Designing a minibinder against a DUF306 domain-containing protein

The target is a DUF306 domain-containing protein from Comamonadaceae, or possibly one domain of it, and the binder is a helical miniprotein of 91 residues.

Target sequence: MRSFARHIALPVLATAALLTTLTGCGSGISLDEPIEGPVWRLAQLGDEPIAPGGDAQIQFDRSSGRVSGSGGCNRVSGTFTRSGITLKIGQLASTRMACADPVRGANEAQFLSALQSTTSYSLAPGRLALLDASGRTVATLSSGNR

Starting binder: DLRELQEILRELQNNRNLSQEQRMRIVERLMRIVRRLLRQFRHKQSPEAQQIRENLRHHLRYLQEMRETGLISRFMMIVMAQYMIKVAQNQ

Backbone model:
Amino acid sequence: MRSFARHIALPVLATAALLTTLTGCGSGISLDEPIEGPVWRLAQLGDEPIAPGGDAQIQFDRSSGRVSGSGGCNRVSGTFTRSGITLKIGQLASTRMACADPVRGANEAQFLSALQSTTSYSLAPGRLALLDASGRTVATLSSGNR
Amino acid sequence: DLRELQEILRELQNNRNLSQEQRMRIVERLMRIVRRLLRQFRHKQSPEAQQIRENLRHHLRYLQEMRETGLISRFMMIVMAQYMIKVAQNQ
């Protein structure tokens, strides 16, 4: 069981160099990273922050072409289309539960309005900004998942 | 409480360019009013009173977070002030 495998140590250095060159071919430079997949939590409405701990969030599903999530009180869903940085969200359907908390209800209404006015987006690591037709930011969302 | 809330609401609605210091002063004024309203509803037993206390506790938490972070939302303060006016009017 003790082998003279010590005589075969020479190839190890060569294989390590080849592995590093293969991993170096990552070409992830994309000017328009996809927004589909992550859960985007509302962080800002227009240029006004919201207090932490809100439940408003959405997720874009590439396979179905649907956006879904919560406005804080109600579940929301609709269709979306994305091409480059162009983003259009179709008519949103929501449940009609009364918001007991007036602040959450008002934030929900404003968030849904921001979604409906979106025509484009800007993406940075963990941050999604939704823009209207004039180029103004109508909402900023964050992704904090591992 | 009612007169002060109405003054706060007018200040928020009429001035979109409030300074950070002005916004912080409004946060502190609203926190004092919320605490007074919570005391007024402390012993009331109706389901409506329980909902009012729960909403006021949420408002206090939002205001505390605004003070701690410095991220002060004029819109949220308007909504809180409007709600508190309705609560104060039902005394």

The site on the target has two parts: a loop from Glu48 to Pro52, and a stretch where Ala100 and Asp101 lead into a helix bearing Pro102, Val103, Arg104, Ala106, Asn107 and Gln110. The binder meets it mainly with its third and fourth helices and the loop between them. All structures and outcomes here are computed rather than measured, and real binding may differ.

Each variant makes swaps in the reference, the best binder so far, and is compared with it. Swapped residues always belong to the binder, and the site residues just named to the target.

1. What happens if we change glutamate 65 to alanine, arginine 74 to glutamate and methionine 80 to phenylalanine? The result is a predicted loss. In the reference, Glu65 rests on the target's Pro52, Met80 on Val103, and the backbone of Arg74 hydrogen bonds to Glu48. The variant cannot be placed reliably, so repulsion between the new glutamate and Glu48 is only a possibility.

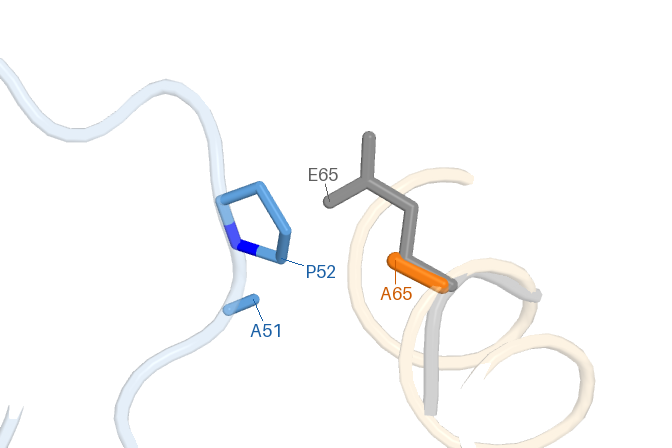
Glutamate 65 to alanine, overlaid on the reference pose, with the old side chain gray, the new one orange and the target's Ala51 and Pro52 blue. These views use one predicted model apiece and draw its polar contacts as dashes; only those that persist from model to model count as bonds in the text.

2. What about histidine 43 to asparagine with methionine 76 to glutamine? This pair is computed to be neutral. Position 43 makes no lasting target contact either way. Met76 touches the target's Ala51 and Val103, while glutamine keeps only Val103. Elsewhere, the binder's Thr69 gains Pro52 and its His59 loses Val103. Position 76 appears to tolerate a polar side chain.

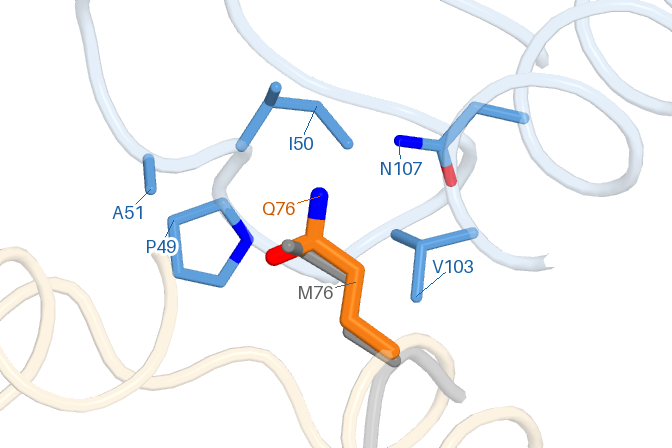
Methionine 76 to glutamine, near the target's Ala51, Val103 and Asn107.

3. How do tyrosine 62 to phenylalanine, methionine 76 to leucine and tyrosine 83 to valine fare? They are strongly disfavored by the calculation. Tyr62 hydrogen bonds to the target's Asp101, Met76 lies against Ala51 and Val103, and Tyr83 covers Pro102. The new contacts are uncertain, but phenylalanine lacks the bonding hydroxyl, and valine may be too short to cover the proline.

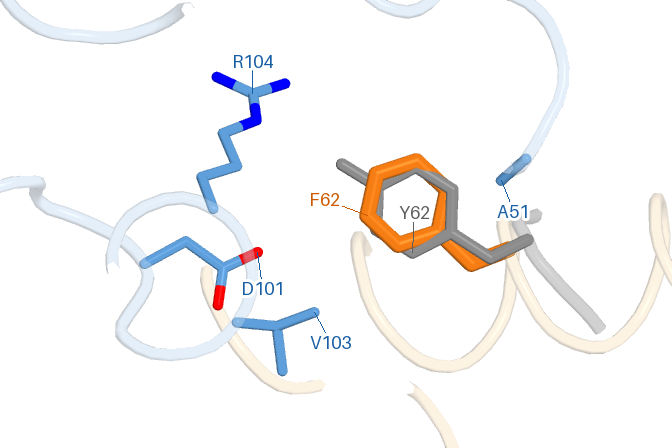
Tyrosine 62 to phenylalanine, beside the target's Asp101, Val103 and Arg104.

4. What follows from asparagine 55 to threonine, glutamate 65 to asparagine and tyrosine 83 to asparagine? A large predicted loss follows, with no dependable arrangement on the target. The swaps alter a hydrogen-bond partner of the target's Ala100 backbone and the residues covering Pro52 and Pro102, so no single one can be blamed.

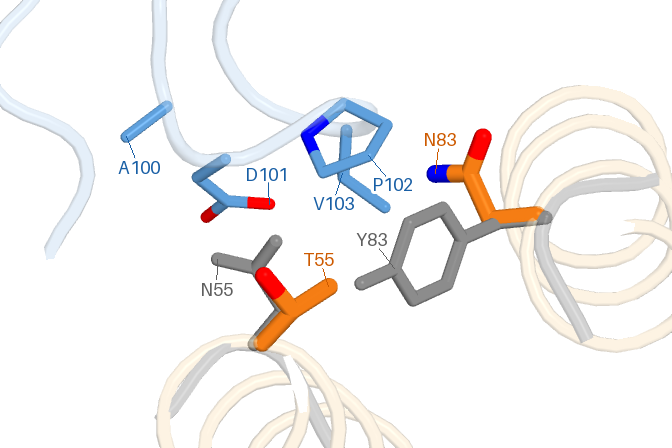
Asparagine 55 to threonine and tyrosine 83 to asparagine, overlaid on the reference pose near the target's Ala100 and Pro102.

5. And glutamine 51 to isoleucine with methionine 76 to phenylalanine? The variant is computed to be unfavorable. The binder's Gln51 leans on the target's Ala100, and Met76 on Ala51 and Val103. A rigid ring may fit there less easily than flexible methionine, though the variant's placement is too uncertain to tell.

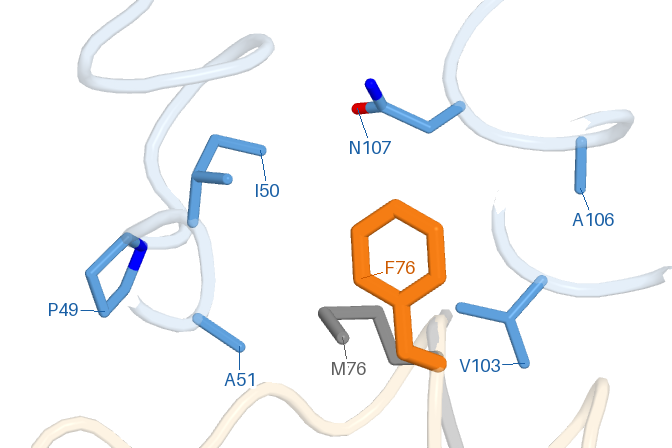
Methionine 76 to phenylalanine, near the target's Ala51, Val103 and Ala106.

6. What comes of histidine 58 to asparagine and methionine 80 to tyrosine? The calculation strongly disfavors them. His58 only grazes the target's Asp101, whereas Met80 sits against Val103. Tyrosine could crowd that valine, but there is no reliable complex to confirm it.

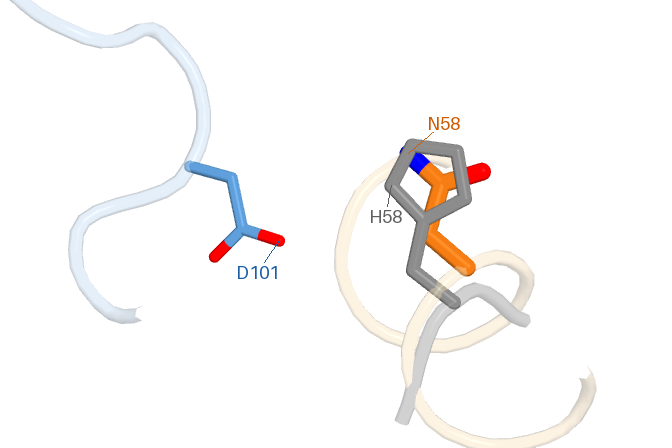
Histidine 58 to asparagine, beside the target's Asp101.

7. Where do methionine 31 to arginine, histidine 59 to isoleucine and methionine 76 to glutamine take us? The prediction is essentially unchanged. Position 31 stays out of the interface, and Gln76 again keeps the target's Val103 without Ala51. Ile59 just brushes Pro102 and Val103, where histidine rests on Val103, and the binder's Asn55 loses its hydrogen bond to Ala100.

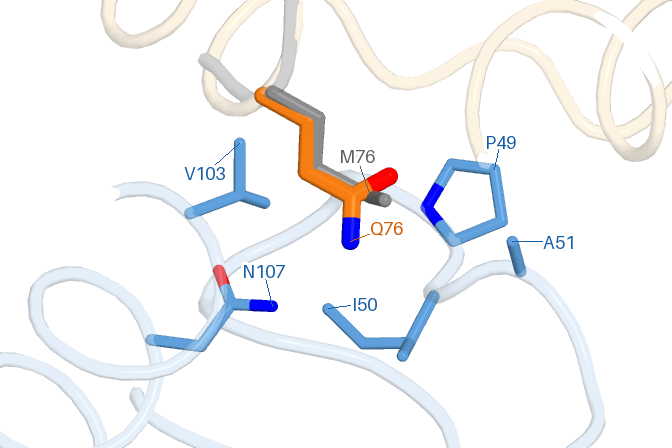
Methionine 76 to glutamine, with the target's Pro49, Ala51 and Val103.

8. What if we change serine 73 to tyrosine, methionine 76 to leucine and tyrosine 83 to valine? The predicted loss is large, and the binder's position is unresolved. Ser73 skims the target's Glu48 and Pro49, where tyrosine may lack room. The other swaps, at contacts with Ala51, Val103 and Pro102, are shared with variant 3, which makes that pair suspect.

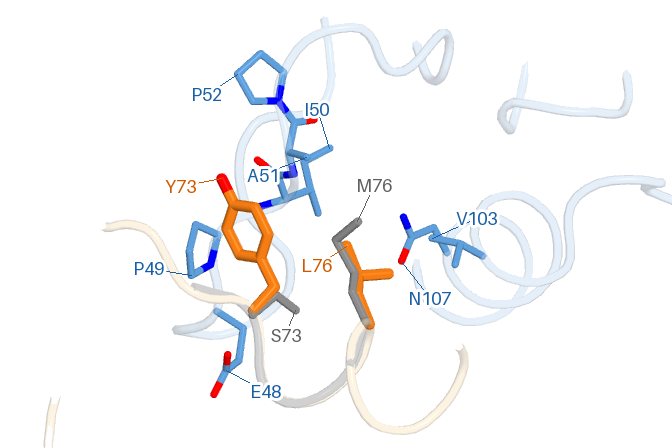
Serine 73 to tyrosine and methionine 76 to leucine, overlaid on the reference pose near the target's Glu48, Pro49 and Val103.

9. How about histidine 59 to arginine, isoleucine 72 to methionine and phenylalanine 75 to threonine? This set is computed to be highly unfavorable. His59 meets the target's Val103, Ile72 lightly touches Glu48 and Pro49, and Phe75 lies across Ala106 and Gln110. No trustworthy pose emerges; placing a charge by the valine or removing the phenyl ring could each be costly.

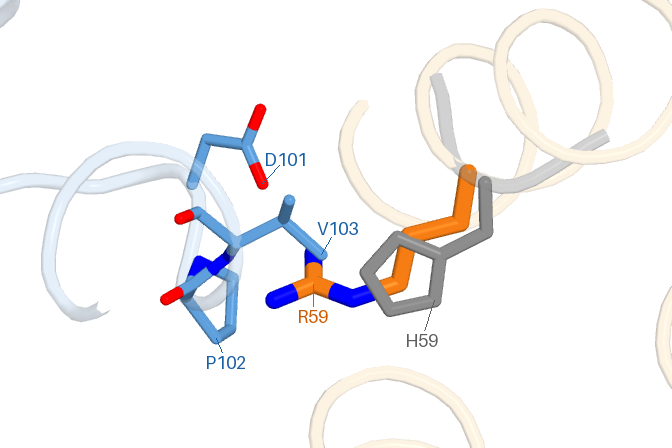
Histidine 59 to arginine, overlaid on the reference pose near the target's Asp101, Pro102 and Val103.

10. What do glutamate 54 to arginine, histidine 59 to phenylalanine and methionine 76 to glutamine bring? They bring a large predicted gain, and all three enter the reference. Position 54 has no stable target contact, and Gln76 keeps only the target's Val103. Phe59 now covers Pro102 as well as Val103. The binder's His58 gains Ala100, and its Tyr62 settles against Asp101 and hydrogen bonds to Arg104, although Asn55 loses its bond to Ala100. Since Gln76 also appears in two neutral variants, the likeliest explanation is a nonpolar ring on a nonpolar patch, though that swap is not isolated.

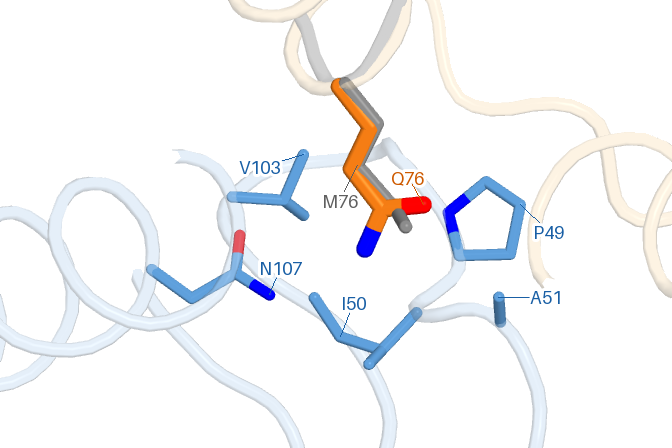
Methionine 76 to glutamine, among the target's Ala51, Val103 and Asn107.

11. What of arginine 16 to glutamine with glutamine 76 to asparagine? The pair is favored by the calculation, and both swaps are carried forward. Position 16 holds no target contact before or after. Asn76 keeps the target's Val103 and adds a hydrogen bond to Asn107, while the backbone of the binder's Phe75 gains one to Glu48. Being one carbon shorter probably positions the amide better.

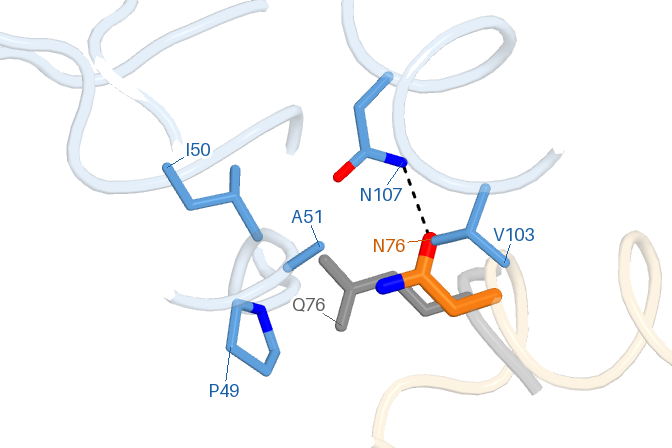
Glutamine 76 to asparagine, near the target's Val103 and Asn107.

12. How does the design respond to phenylalanine 59 to asparagine and serine 73 to glutamate? It suffers a large predicted loss and cannot be reliably positioned. In the reference, Phe59 covers the target's Pro102 and Val103, while Ser73 touches Pro49 and hydrogen bonds to Glu48. The swaps plausibly uncover the nonpolar patch and bring two negative charges together.

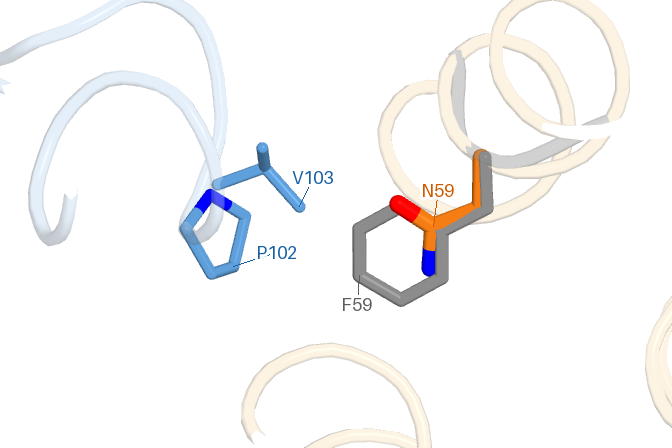
Phenylalanine 59 to asparagine, overlaid on the reference pose beside the target's Pro102 and Val103.

13. What happens with glutamate 65 to phenylalanine, methionine 80 to phenylalanine and tyrosine 83 to asparagine? They are computed to be very unfavorable. The original residues meet the target's Pro52, Val103 and Pro102, respectively, and the new contacts are unclear. Adding a ring at 80 and removing one at 83 both echo earlier losses.

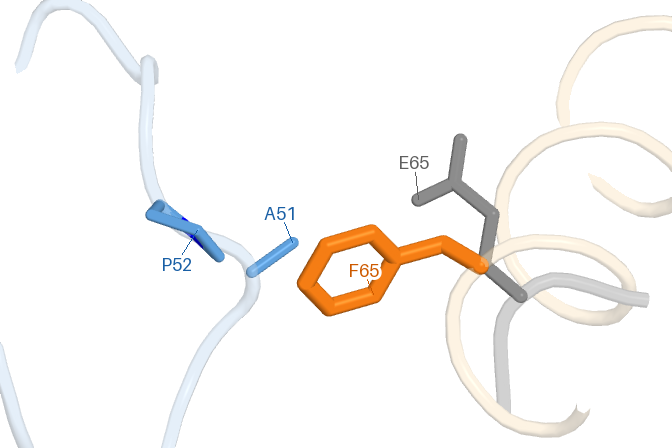
Glutamate 65 to phenylalanine, beside the target's Ala51 and Pro52.

14. And phenylalanine 75 to glutamate with tyrosine 83 to glutamine? This variant is heavily disfavored by the calculation, which finds no convincing complex. Phe75 covers the target's Ala106 and Gln110, and Tyr83 covers Pro102. Flexible polar side chains probably substitute poorly for these broad rings.

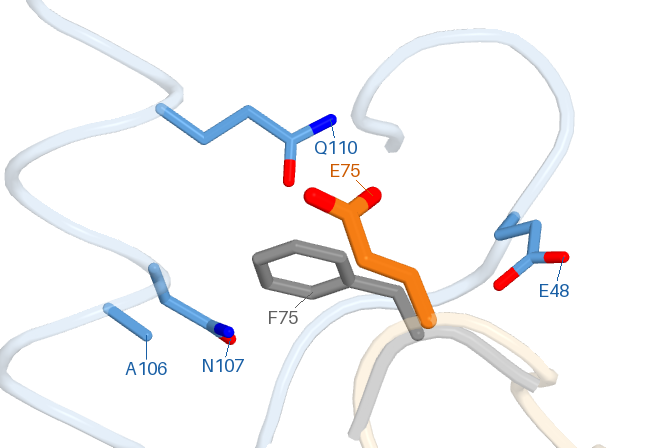
Phenylalanine 75 to glutamate, near the target's Glu48, Ala106 and Gln110.

15. What results from arginine 23 to leucine, phenylalanine 59 to serine and arginine 74 to proline? We get a large predicted loss. Leu23 gives up arginine's faint contact with the target's Glu48, and Ser59 no longer holds Pro102 or Val103. Pro74 touches Glu48 but loses the backbone hydrogen bond, as expected of a residue with no amide hydrogen. Both parts of the site thus lose contacts.

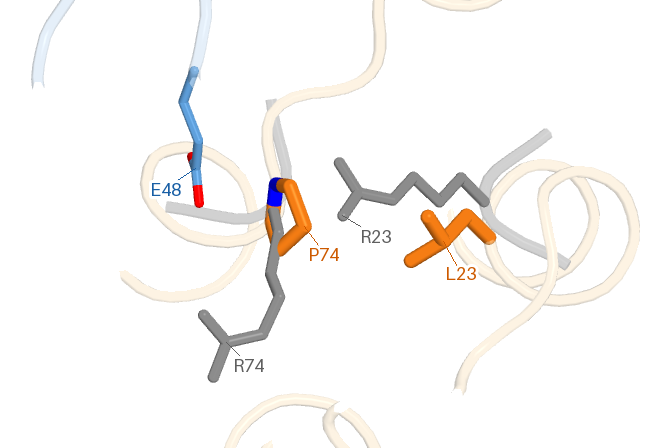
Arginine 74 to proline and arginine 23 to leucine, around the target's Glu48.

16. How do phenylalanine 59 to isoleucine, glutamate 65 to histidine and asparagine 76 to histidine turn out? They are computed to be strongly unfavorable, leaving the pose in doubt. At stake are contacts with the target's Pro102, Val103 and Pro52, and the hydrogen bond to Asn107. Isoleucine seems an adequate replacement for histidine in variant 7, but may fall short of phenylalanine.

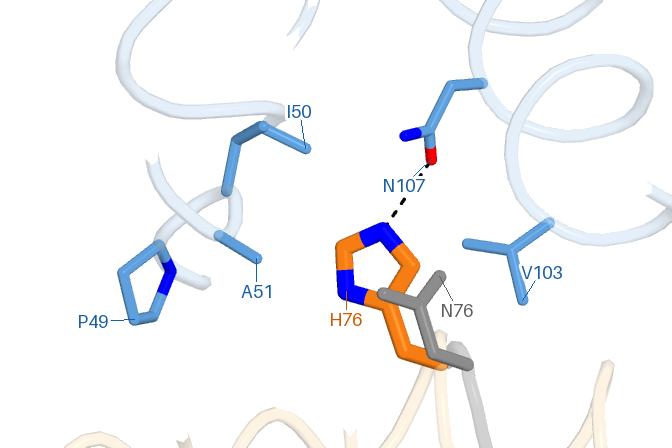
Asparagine 76 to histidine, near the target's Ala51, Val103 and Asn107.

17. What about phenylalanine 75 to asparagine and methionine 80 to tryptophan? The outcome is a large predicted loss. Asparagine offers less surface to the target's Ala106 and Gln110, and tryptophan may overfill methionine's place on Val103. Without a dependable structure, both remain inferences.

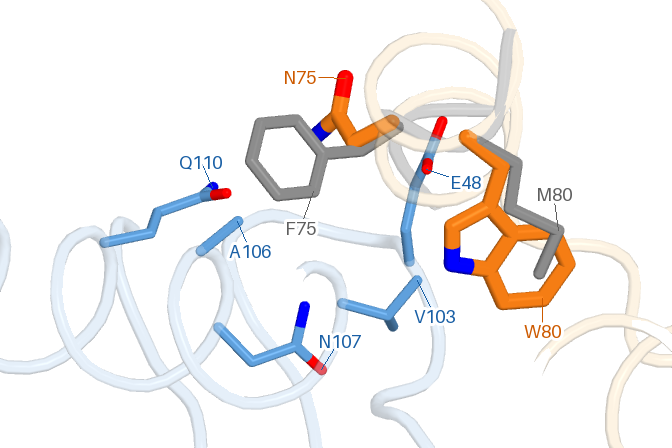
Phenylalanine 75 to asparagine and methionine 80 to tryptophan, overlaid on the reference pose near the target's Val103, Ala106 and Gln110.

18. What if we change glutamine 51 to tryptophan and histidine 58 to tryptophan? The calculation strongly disfavors the pair. Trp51 rests on the target's Ala100, which glutamine only grazes. Trp58 touches Asp101, Val103 and Arg104, but lacks histidine's Ala100 contact and hydrogen bond to Asp101. The binder's Tyr62 trades its bonds to Asp101 and Arg104 for one to the Ala51 backbone, and both it and Leu71 gain contact with Ala51. The added contacts apparently cannot make up for the lost polar network.

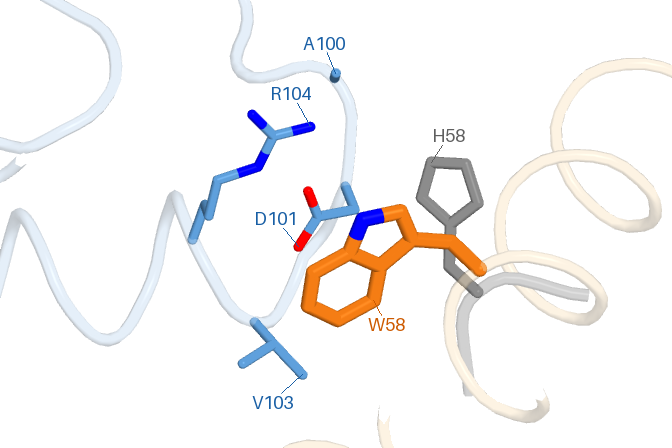
Histidine 58 to tryptophan, among the target's Ala100, Asp101, Val103 and Arg104.

19. What comes of asparagine 55 to lysine, histidine 58 to tyrosine and phenylalanine 75 to histidine? The predicted loss is large. In the reference, Asn55 lies against the target's Asp101 and Pro102, His58 bonds to Asp101, and Phe75 covers Ala106 and Gln110. Larger residues may disturb the fit around Asp101, but the variant's contacts are too uncertain to show a cause.

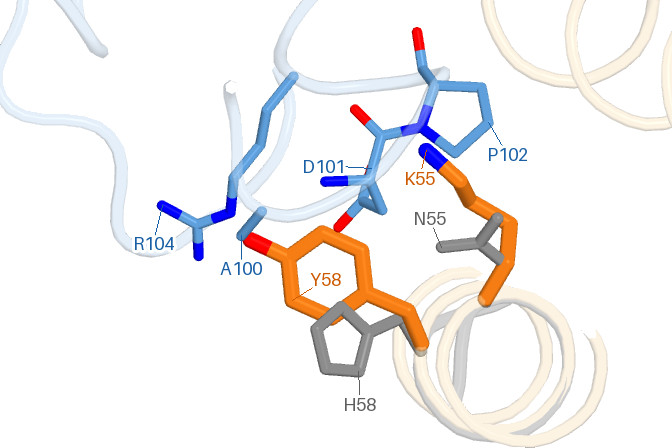
Histidine 58 to tyrosine and asparagine 55 to lysine, overlaid on the reference pose near the target's Asp101, Pro102 and Arg104.

The best design is variant 11, a large predicted gain over the start, with a confidently modelled interface. It carries arginine 16 to glutamine, glutamate 54 to arginine, histidine 59 to phenylalanine and methionine 76 to asparagine.

Final binder: DLRELQEILRELQNNQNLSQEQRMRIVERLMRIVRRLLRQFRHKQSPEAQQIRRNLRHFLRYLQEMRETGLISRFNMIVMAQYMIKVAQNQ

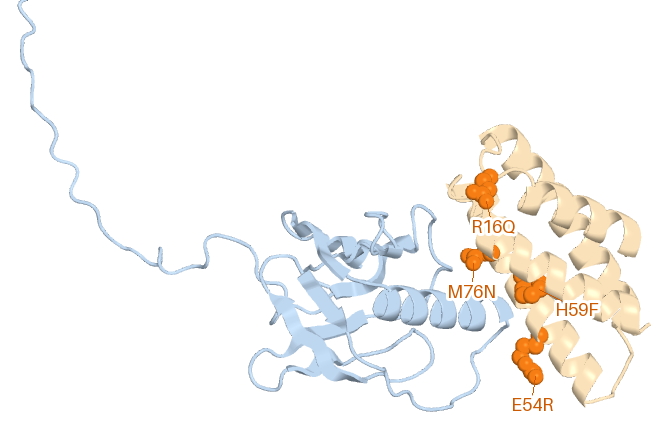
The final complex, with the target pale blue, the binder pale orange and side chains that differ from the start as orange spheres.

So what does this target want? The predictions favor nonpolar cover over its Pro102 and Val103, supplied by the binder's Phe59, Tyr62, Val79, Met80 and Tyr83, with Phe75 extending onto the target's Ala106 and Gln110. Around that core they favor well-placed hydrogen-bonding groups: binder His58 and Tyr62 for the target's Asp101, Tyr62 for Arg104, and the short amide of Asn76 for Asn107. At the target's loop, the binder's small Ser73 and its backbone at 74 and 75 hold Glu48, while Leu71 and Glu65 rest on Pro49 and Pro52.

Because the swaps come in groups, the cautions for individual binder positions are inferences. The predictions favor avoiding small or polar replacements for the rings at 59, 75 and 83, aromatic rings at 76 and 80, larger rings at 58, loss of the hydroxyl at 62, acidic side chains at 73 or 74, and proline at 74.